# Designing a minibinder against Brevibacillus Gam

The surface that this binder covers is formed mainly by a helix and the loop-rich stretch after it, with a mixture of nonpolar and charged side chains. It belongs to the host-nuclease inhibitor protein Gam from Brevibacillus. All structures and binding effects described here are computed, and none is an experimental result.

Target sequence: MNMNGQTVIFPWDEPMDIEAAALIDEGAIPMDLSEENKEEKHKQAQQLAAEILHLEAILKAKKEELKQYVEQNGKVVVGDTQFDFVPSYSWEGNWEALARHIREKGLNPFDFFKLGSTEATKLMKKTGWDEEQMKEHGVFRIMSGKQFRSSKVK

Starting binder, a helical protein of 72 residues: MKKDYKAANQFLKAQLIVLIEDDDITAEELEEIKKKVLDKFTPEEKEEYMDEVEEIFEEAFKELEKRKKKKR

Co-folded model of the target and the binder:
Amino acid sequence: MNMNGQTVIFPWDEPMDIEAAALIDEGAIPMDLSEENKEEKHKQAQQLAAEILHLEAILKAKKEELKQYVEQNGKVVVGDTQFDFVPSYSWEGNWEALARHIREKGLNPFDFFKLGSTEATKLMKKTGWDEEQMKEHGVFRIMSGKQFRSSKVK
Amino acid sequence: MKKDYKAANQFLKAQLIVLIEDDDITAEELEEIKKKVLDKFTPEEKEEYMDEVEEIFEEAFKELEKRKKKKR
Repeated sequence: MNMNGQTVIFPWDEPMDIEAAALIDEGAIPMDLSEENKEEKHKQAQQLAAEILHLEAILKAKKEELKQYVEQNGKVVVGDTQFDFVPSYSWEGNWEALARHIREKGLNPFDFFKLGSTEATKLMKKTGWDEEQMKEHGVFRIMSGKQFRSSKVK
Repeated sequence: MKKDYKAANQFLKAQLIVLIEDDDITAEELEEIKKKVLDKFTPEEKEEYMDEVEEIFEEAFKELEKRKKKKR
């Protein structure tokens, strides 16, 4: 039998024929209800995804509204959480010079290659370098912007 | 939130240049370094950023071979 219907038939490609549904329906099996359960679970997942997209849009709008308020009036505290603008920083400069200075200290520059604020702090702690010495060694911290965010109140 | 690896990528490239220029390493040594660097990535970072790191090392292997040919 040629299965060039789209849905298929056996077995793997579905049925919308009532008879094919019955053929395959098999279903007749209560345990083969797992195919119907899979479809129902997939629909539930789609509904969850749609709800997430909706909530994200609402969240984005409310964050923007709160951001505008904080911009004009200063931080907002709710319970143990504050909402404020905080500076964000990045490192720039002569990375070859820094790598050579780290090697001159007997350290492995690859231990610090993901140089964010955590790794820069680790490097400065291990070397005893402060920010001025980092600058002398070729890299410096700049403020790359301000970010509106929440954080725990200390 | 998506991490910004620009500085990390610049530093990785610079370290590889320094290593190739200053230490006359072998391709085997560079491969071991690649393994150590990749081991520093979490599984999530590997999904997001592995292609960039692979490109950085691919360029480093090309540069290593180019310099070995000039020394001959």

Each variant carries mutations in the current lead, the best binder up to that point. The starting design is the first lead, and it cannot be placed reliably on Gam.

## The binder's first helix

The first variant changes F to L at position 11, L to F at position 19 and F to K at position 41, and predicted binding is weaker. Aromatic and aliphatic side chains trade places in the first helix, while a loop gains a charge. Neither design has a dependable pose, so contacts cannot explain the difference. The starting design stays.

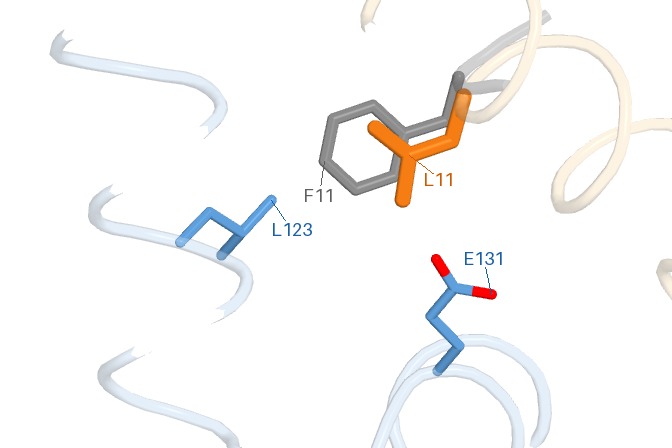
F to L at position 11 is shown as an overlay, with the old side chain gray, the new one orange, and target L123 and E131 blue. Each close-up shows one of several predicted models, with close polar atoms joined by dashes; the text goes by what most predictions agree on, which may be fewer bonds.

With L to Q at position 16, I to L at position 17 and D to S at position 23, predicted affinity decreases. The first helix becomes more polar and the following loop loses an acid, but placement remains too uncertain to interpret. These mutations are dropped.

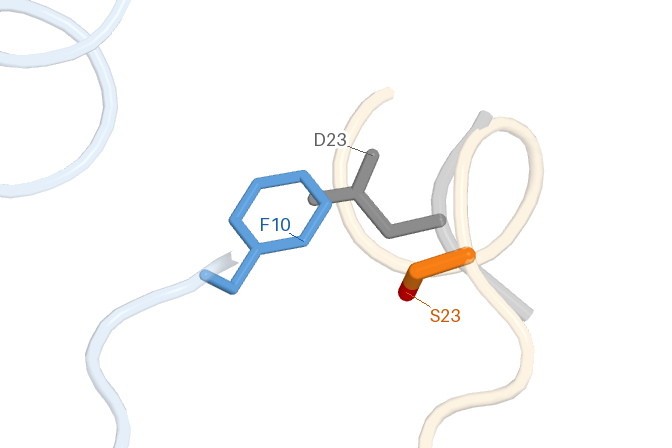
D to S at position 23 is shown with target F10.

A variant with D to F at position 4, Q to I at position 15 and R to Q at position 72 is expected to be a much stronger binder. It has a defined pose, in which binder F4 rests against target K114 and G116, and binder I15 against target P109 and F110. Binder Q72 makes no lasting contact. Nonpolar side chains are easier to bury than an acid or an amide, which plausibly explains the gain, although no mutation is isolated. This becomes the current lead.

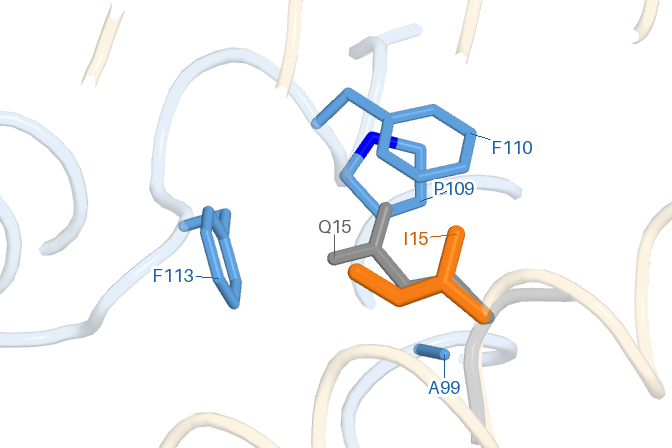
Q to I at position 15 is shown with target A99, P109, F110 and F113.

## Around target W95, F113 and K114

Combining F to W at position 11, I to M at position 33 and K to I at position 40 makes predicted binding much weaker. In the lead, binder F11 nestles among target W95, L98, A99, F113 and L115, and binder I33 meets target F110. Binder K40 lies against target F113 and has a backbone hydrogen bond with target K114. The variant loses its defined pose, and any of these sites could be responsible.

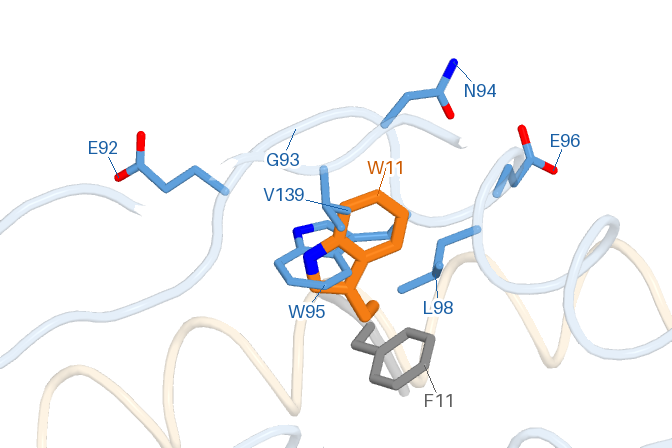
F to W at position 11 is shown with target W95, E96 and L98.

For F to H at position 11 alone, the predicted effect is strongly negative. The binder no longer settles reliably on Gam. Histidine keeps a ring, but a smaller and more polar one, which probably suits the nonpolar surroundings of target W95 and F113 less well.

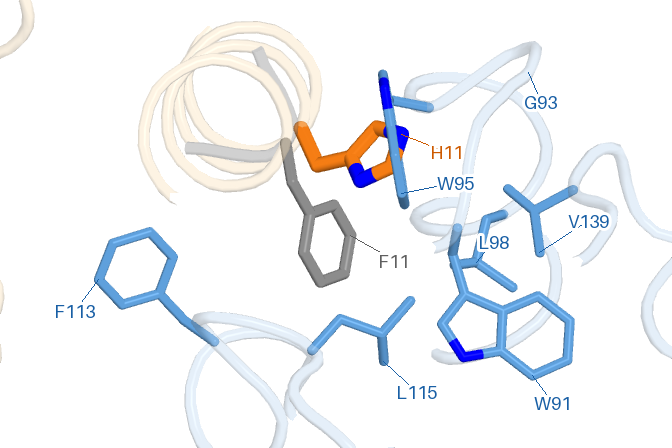
F to H at position 11 is shown with target W95, L98, F113 and L115.

Changing only F to L at position 11 sharply decreases predicted affinity. Placement is again uncertain. Because leucine is hydrophobic too, this suggests that the size and flat face of phenylalanine matter for fitting among the target's aromatic residues.

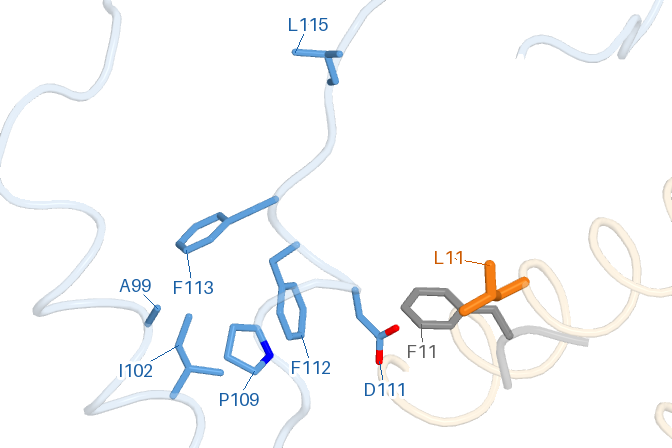
F to L at position 11 is shown with target A99, F112, F113 and L115.

With E to Q at position 45, in the third helix, the design is expected to be a weaker binder. The salt bridge from binder E45 to target K114 gives way to packing of Q45 against target L115. Binder F4 and A8 also lose their packing with target K114, and binder F11 with target L98. In exchange, binder Y5 reaches target L115, and binder D22 and D24 pair with target R103. Glutamine is nearly the same size as glutamate, so the missing charge is the likely cause. The lead keeps E45.

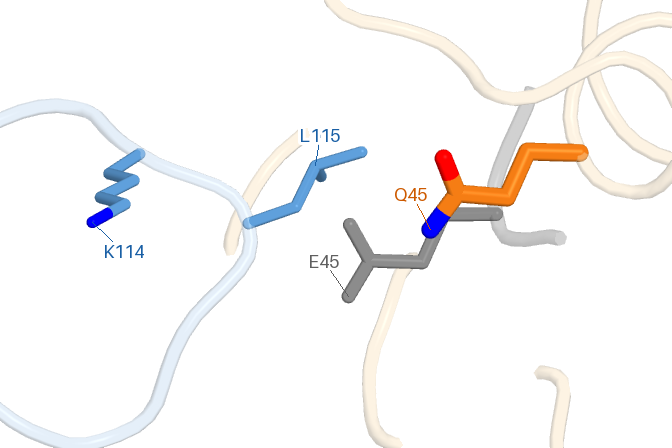
E to Q at position 45 is shown with target K114 and L115.

Next come A to Y at position 8, I to F at position 15 and E to W at position 45, and predicted binding is far weaker. In the lead, the small binder A8 fits against target F113 and K114, binder I15 meets target P109 and F110, and binder E45 pairs with target K114. Large rings may crowd these sites, and tryptophan cannot form the salt bridge, but there is no trustworthy pose to check.

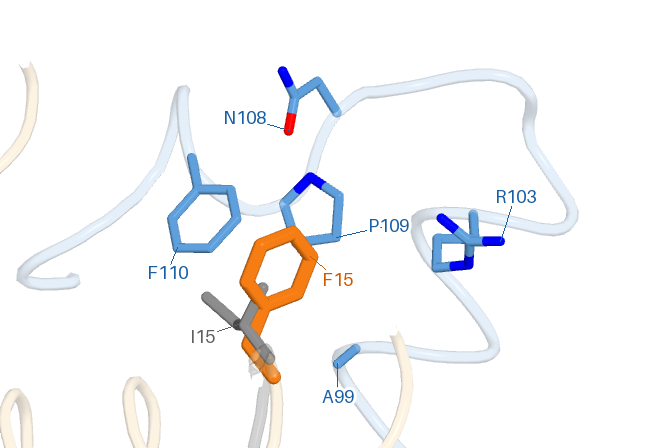
I to F at position 15 is shown with target A99, R103, P109 and F110.

## The target's helix and the neighbouring aromatic residues

The predicted effect of A to M at position 7, E to W at position 21 and D to E at position 23 is strongly negative. Binder A7 only grazes target W91 and W95 in the lead. Binder E21 forms a salt bridge with target R100 while lying near the like-charged target E96, and binder D23 pairs with target R103. The variant has no settled placement. Losing the attraction to R100 may outweigh any relief from repulsion, though the other mutations could contribute.

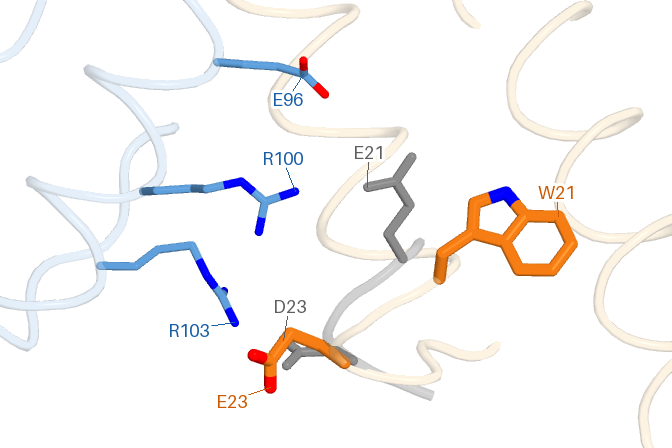
E to W at position 21 and D to E at position 23 are shown with target E96, R100 and R103.

With F to H at position 11, L to M at position 19 and E to V at position 45, predicted affinity decreases greatly. No reliable pose remains. Replacing binder F11 and removing the acid that faces target K114 are each unfavorable alone, so little can be learned about binder L19, which in the lead touches target R103 and F110.

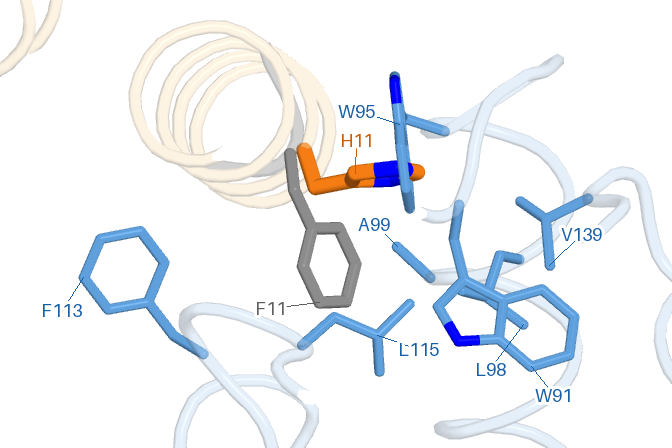
F to H at position 11 is shown with target W95, L98, A99 and F113.

A variant carrying F to Y at position 11, L to K at position 12 and E to K at position 45 is expected to be a much weaker binder. Its pose is unresolved, but the lead suggests possible reasons. Tyrosine brings a hydroxyl into a nonpolar site, a charge replaces the leucine lying against target F110 and F113, and binder K45 would repel target K114.

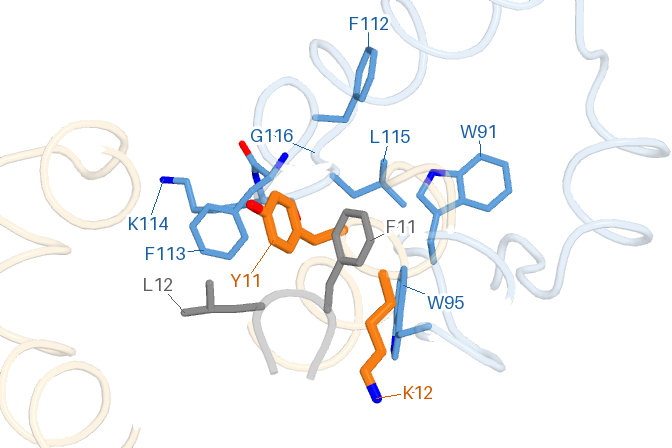
F to Y at position 11 and L to K at position 12 are shown with target W95, F113, K114 and L115.

The single mutation D to K at position 22 makes predicted binding much weaker. Binder D22, at the end of the first helix, forms a salt bridge with target R100, and the variant cannot be placed with confidence. Lysine probably turns attraction into repulsion beside the target's arginines.

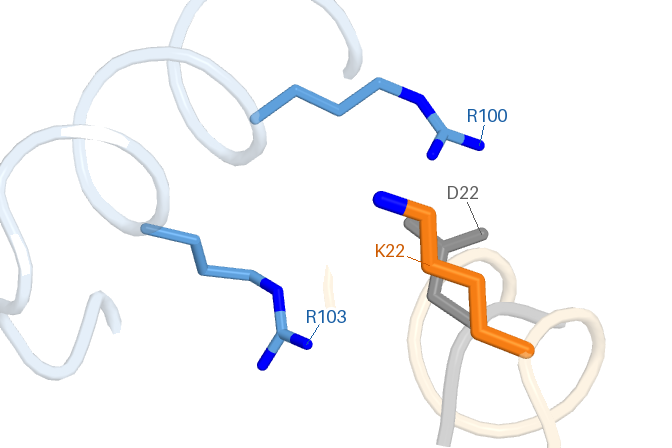
D to K at position 22 is shown with target R100 and R103.

For I to A at position 15, the predicted effect is negative. Alanine still touches target F110 but no longer reaches target P109, while binder F11 gains contact with target F112. The larger, branched isoleucine seems to fill this space better, and the lead retains it.

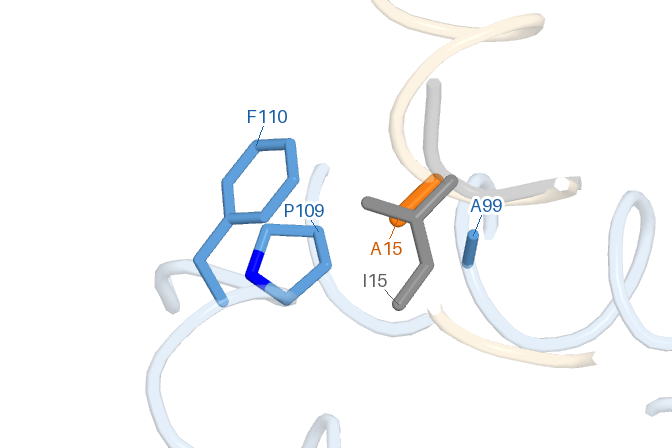
I to A at position 15 is shown with target A99, P109 and F110.

Together, Y to A at position 5, A to G at position 7 and F to H at position 11 decrease predicted affinity. Binder position 5 loses its light touch on target K114, and binder G7 only brushes target W95. Binder H11 keeps target W95 and F113 and hydrogen-bonds to the backbone of K114, but lacks phenylalanine's contacts with L98, A99 and L115. Binder F4 leaves target G116 and binder Q10 leaves target W95, while binder I15 and V18 gain target F113 and A99, respectively. The penalty is milder than with histidine alone, perhaps because smaller neighbours let the helix adjust.

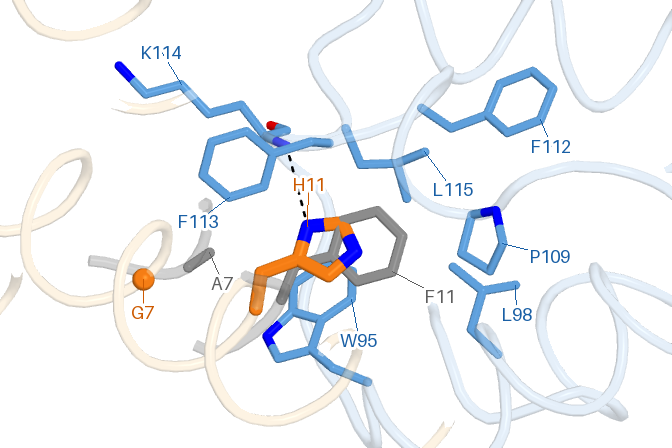
F to H at position 11 and A to G at position 7 are shown with target W95, F113 and K114.

With F to W at position 11, L to F at position 16 and I to V at position 33, predicted binding is far weaker. Binder L16 and I33 both lean on target F110 in the lead. Resizing them while enlarging position 11 may spoil a close fit, though the uncertain pose leaves this open. The lead is unchanged.

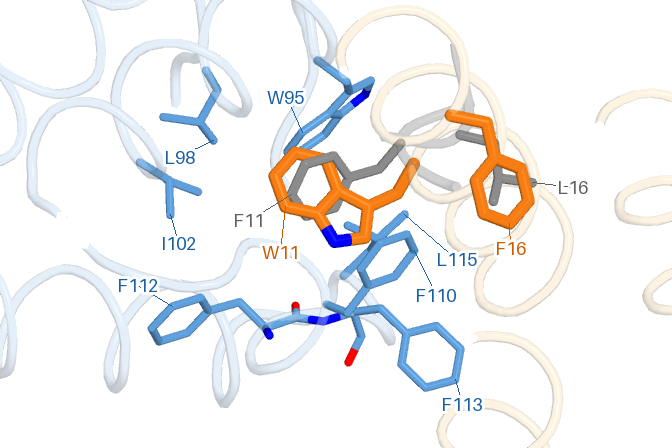
F to W at position 11 and L to F at position 16 are shown with target W95, F110 and F113.

## The rim of the interface and beyond

Changing K to E at position 66 increases predicted affinity. Neither side chain, in the binder's third helix, makes steady contact with Gam. Elsewhere, binder K40 gains a salt bridge with target D111, binder F11 exchanges target L115 for F112, and binder Q10 and V18 stop packing against target W95 and R103, respectively. The effect appears indirect, and local contacts do not explain it. This variant becomes the current lead.

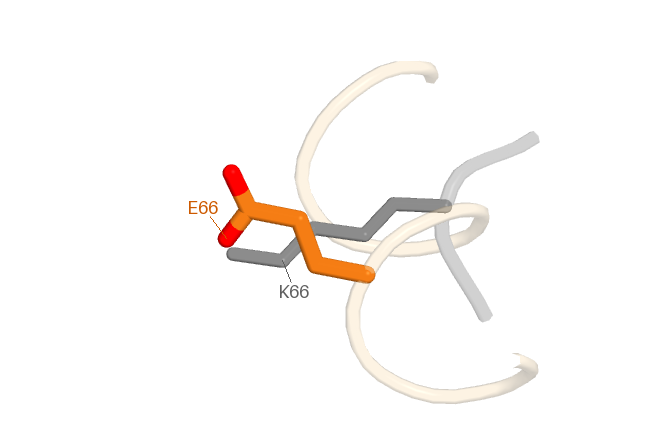
K to E at position 66 is shown, with no target residue near enough to draw.

The predicted effect of K to L at position 3, A to M at position 8 and K to E at position 40 is strongly negative. No dependable pose emerges. Binder K3 only skims target E92 and S144 in the lead, so the other mutations are likelier causes. Methionine may crowd target F113 and K114, and binder E40 would repel target D111, the lysine's salt-bridge partner.

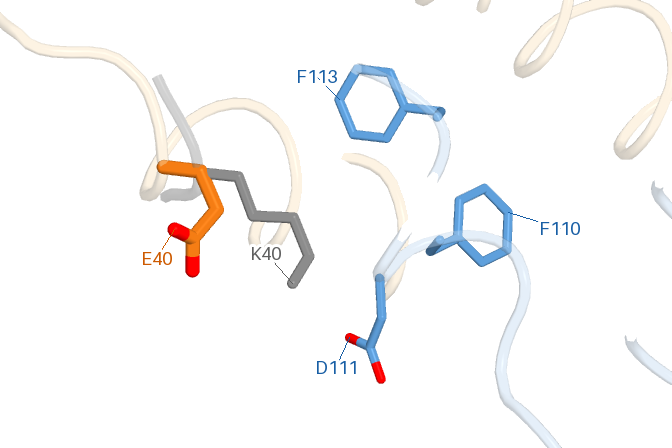
K to E at position 40 is shown with target F110, D111 and F113.

A variant with N to F at position 9, I to R at position 17 and K to E at position 36 is expected to be a stronger binder. Where binder I17 hardly reaches target E96, R17 lies along it and forms a salt bridge. Binder E36 gains a hydrogen bond to target N108, where lysine had no stable contact, though it also approaches the like-charged target D111. Position 9 has no steady partner before or after. The new polar contacts plausibly help, but their shares are unknown. All three mutations enter the current lead.

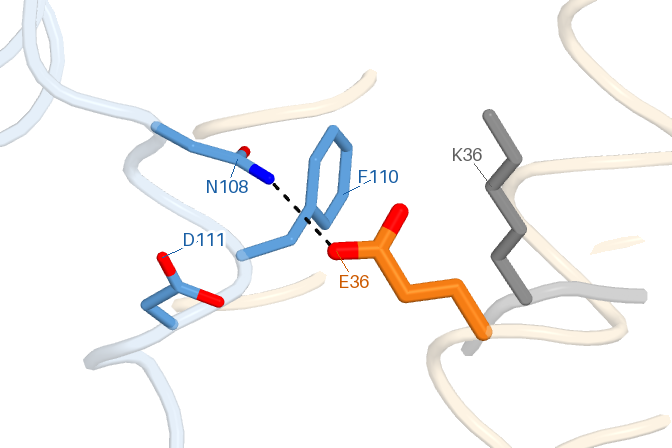
K to E at position 36 is shown with target N108, F110 and D111.

With R to L at position 17, E to A at position 36 and E to D at position 45, predicted affinity decreases steeply. The pose becomes uncertain. Leucine cannot form the salt bridge to target E96, alanine's side chain cannot hydrogen-bond to target N108, and the shorter aspartate may struggle to reach target K114. These mutations are discarded.

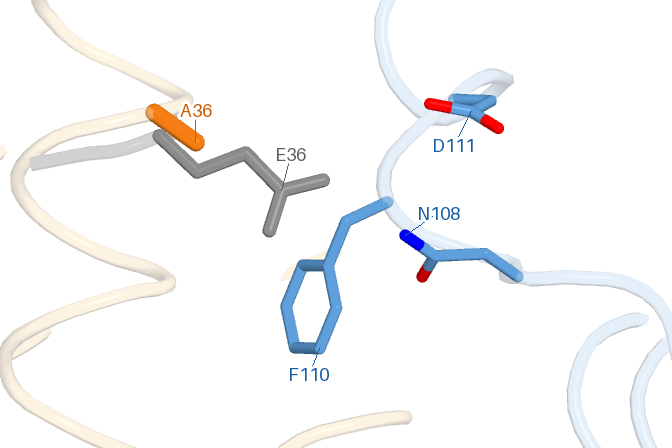
E to A at position 36 is shown with target N108, F110 and D111.

## The whole interface

The best design overall is: MKKFYKAAFQFLKAILRVLIEDDDITAEELEEIKKEVLDKFTPEEKEEYMDEVEEIFEEAFKELEERKKKKQ

It differs from the start by carrying F4, F9, I15, R17, E36, E66 and Q72. Its interface is confidently modelled, and its predicted binding is much stronger.

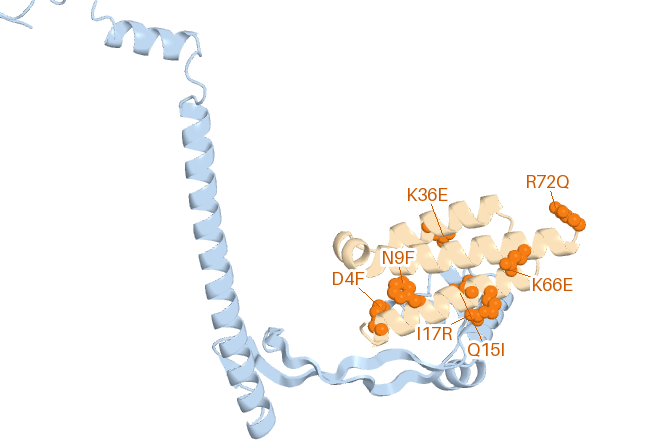
The final complex shows the target in pale blue, the binder in pale orange, and side chains that differ from the start as orange spheres.

The predictions favor a closely fitted nonpolar face on the binder. The clearest preferences are phenylalanine at position 11, against target W95 and F113, and isoleucine over alanine at position 15, against target P109 and F110. Binder L12, L16, L19, I33 and V37 surround target F110, while binder F4, a small A8 and F41 line target K114, although none of these is tested alone.

Around that face, the predictions favor complementary charges. Single mutations support acids at binder positions 22 and 45, facing target R100 and K114. Combined mutations suggest keeping binder E21 near target R100, basic residues at positions 17 and 40 for target E96 and D111, and a hydrogen-bonding group at position 36 for target N108. They argue against replacing binder F11, adding bulk or charge within the packed face, and removing or reversing the charges that pair with Gam.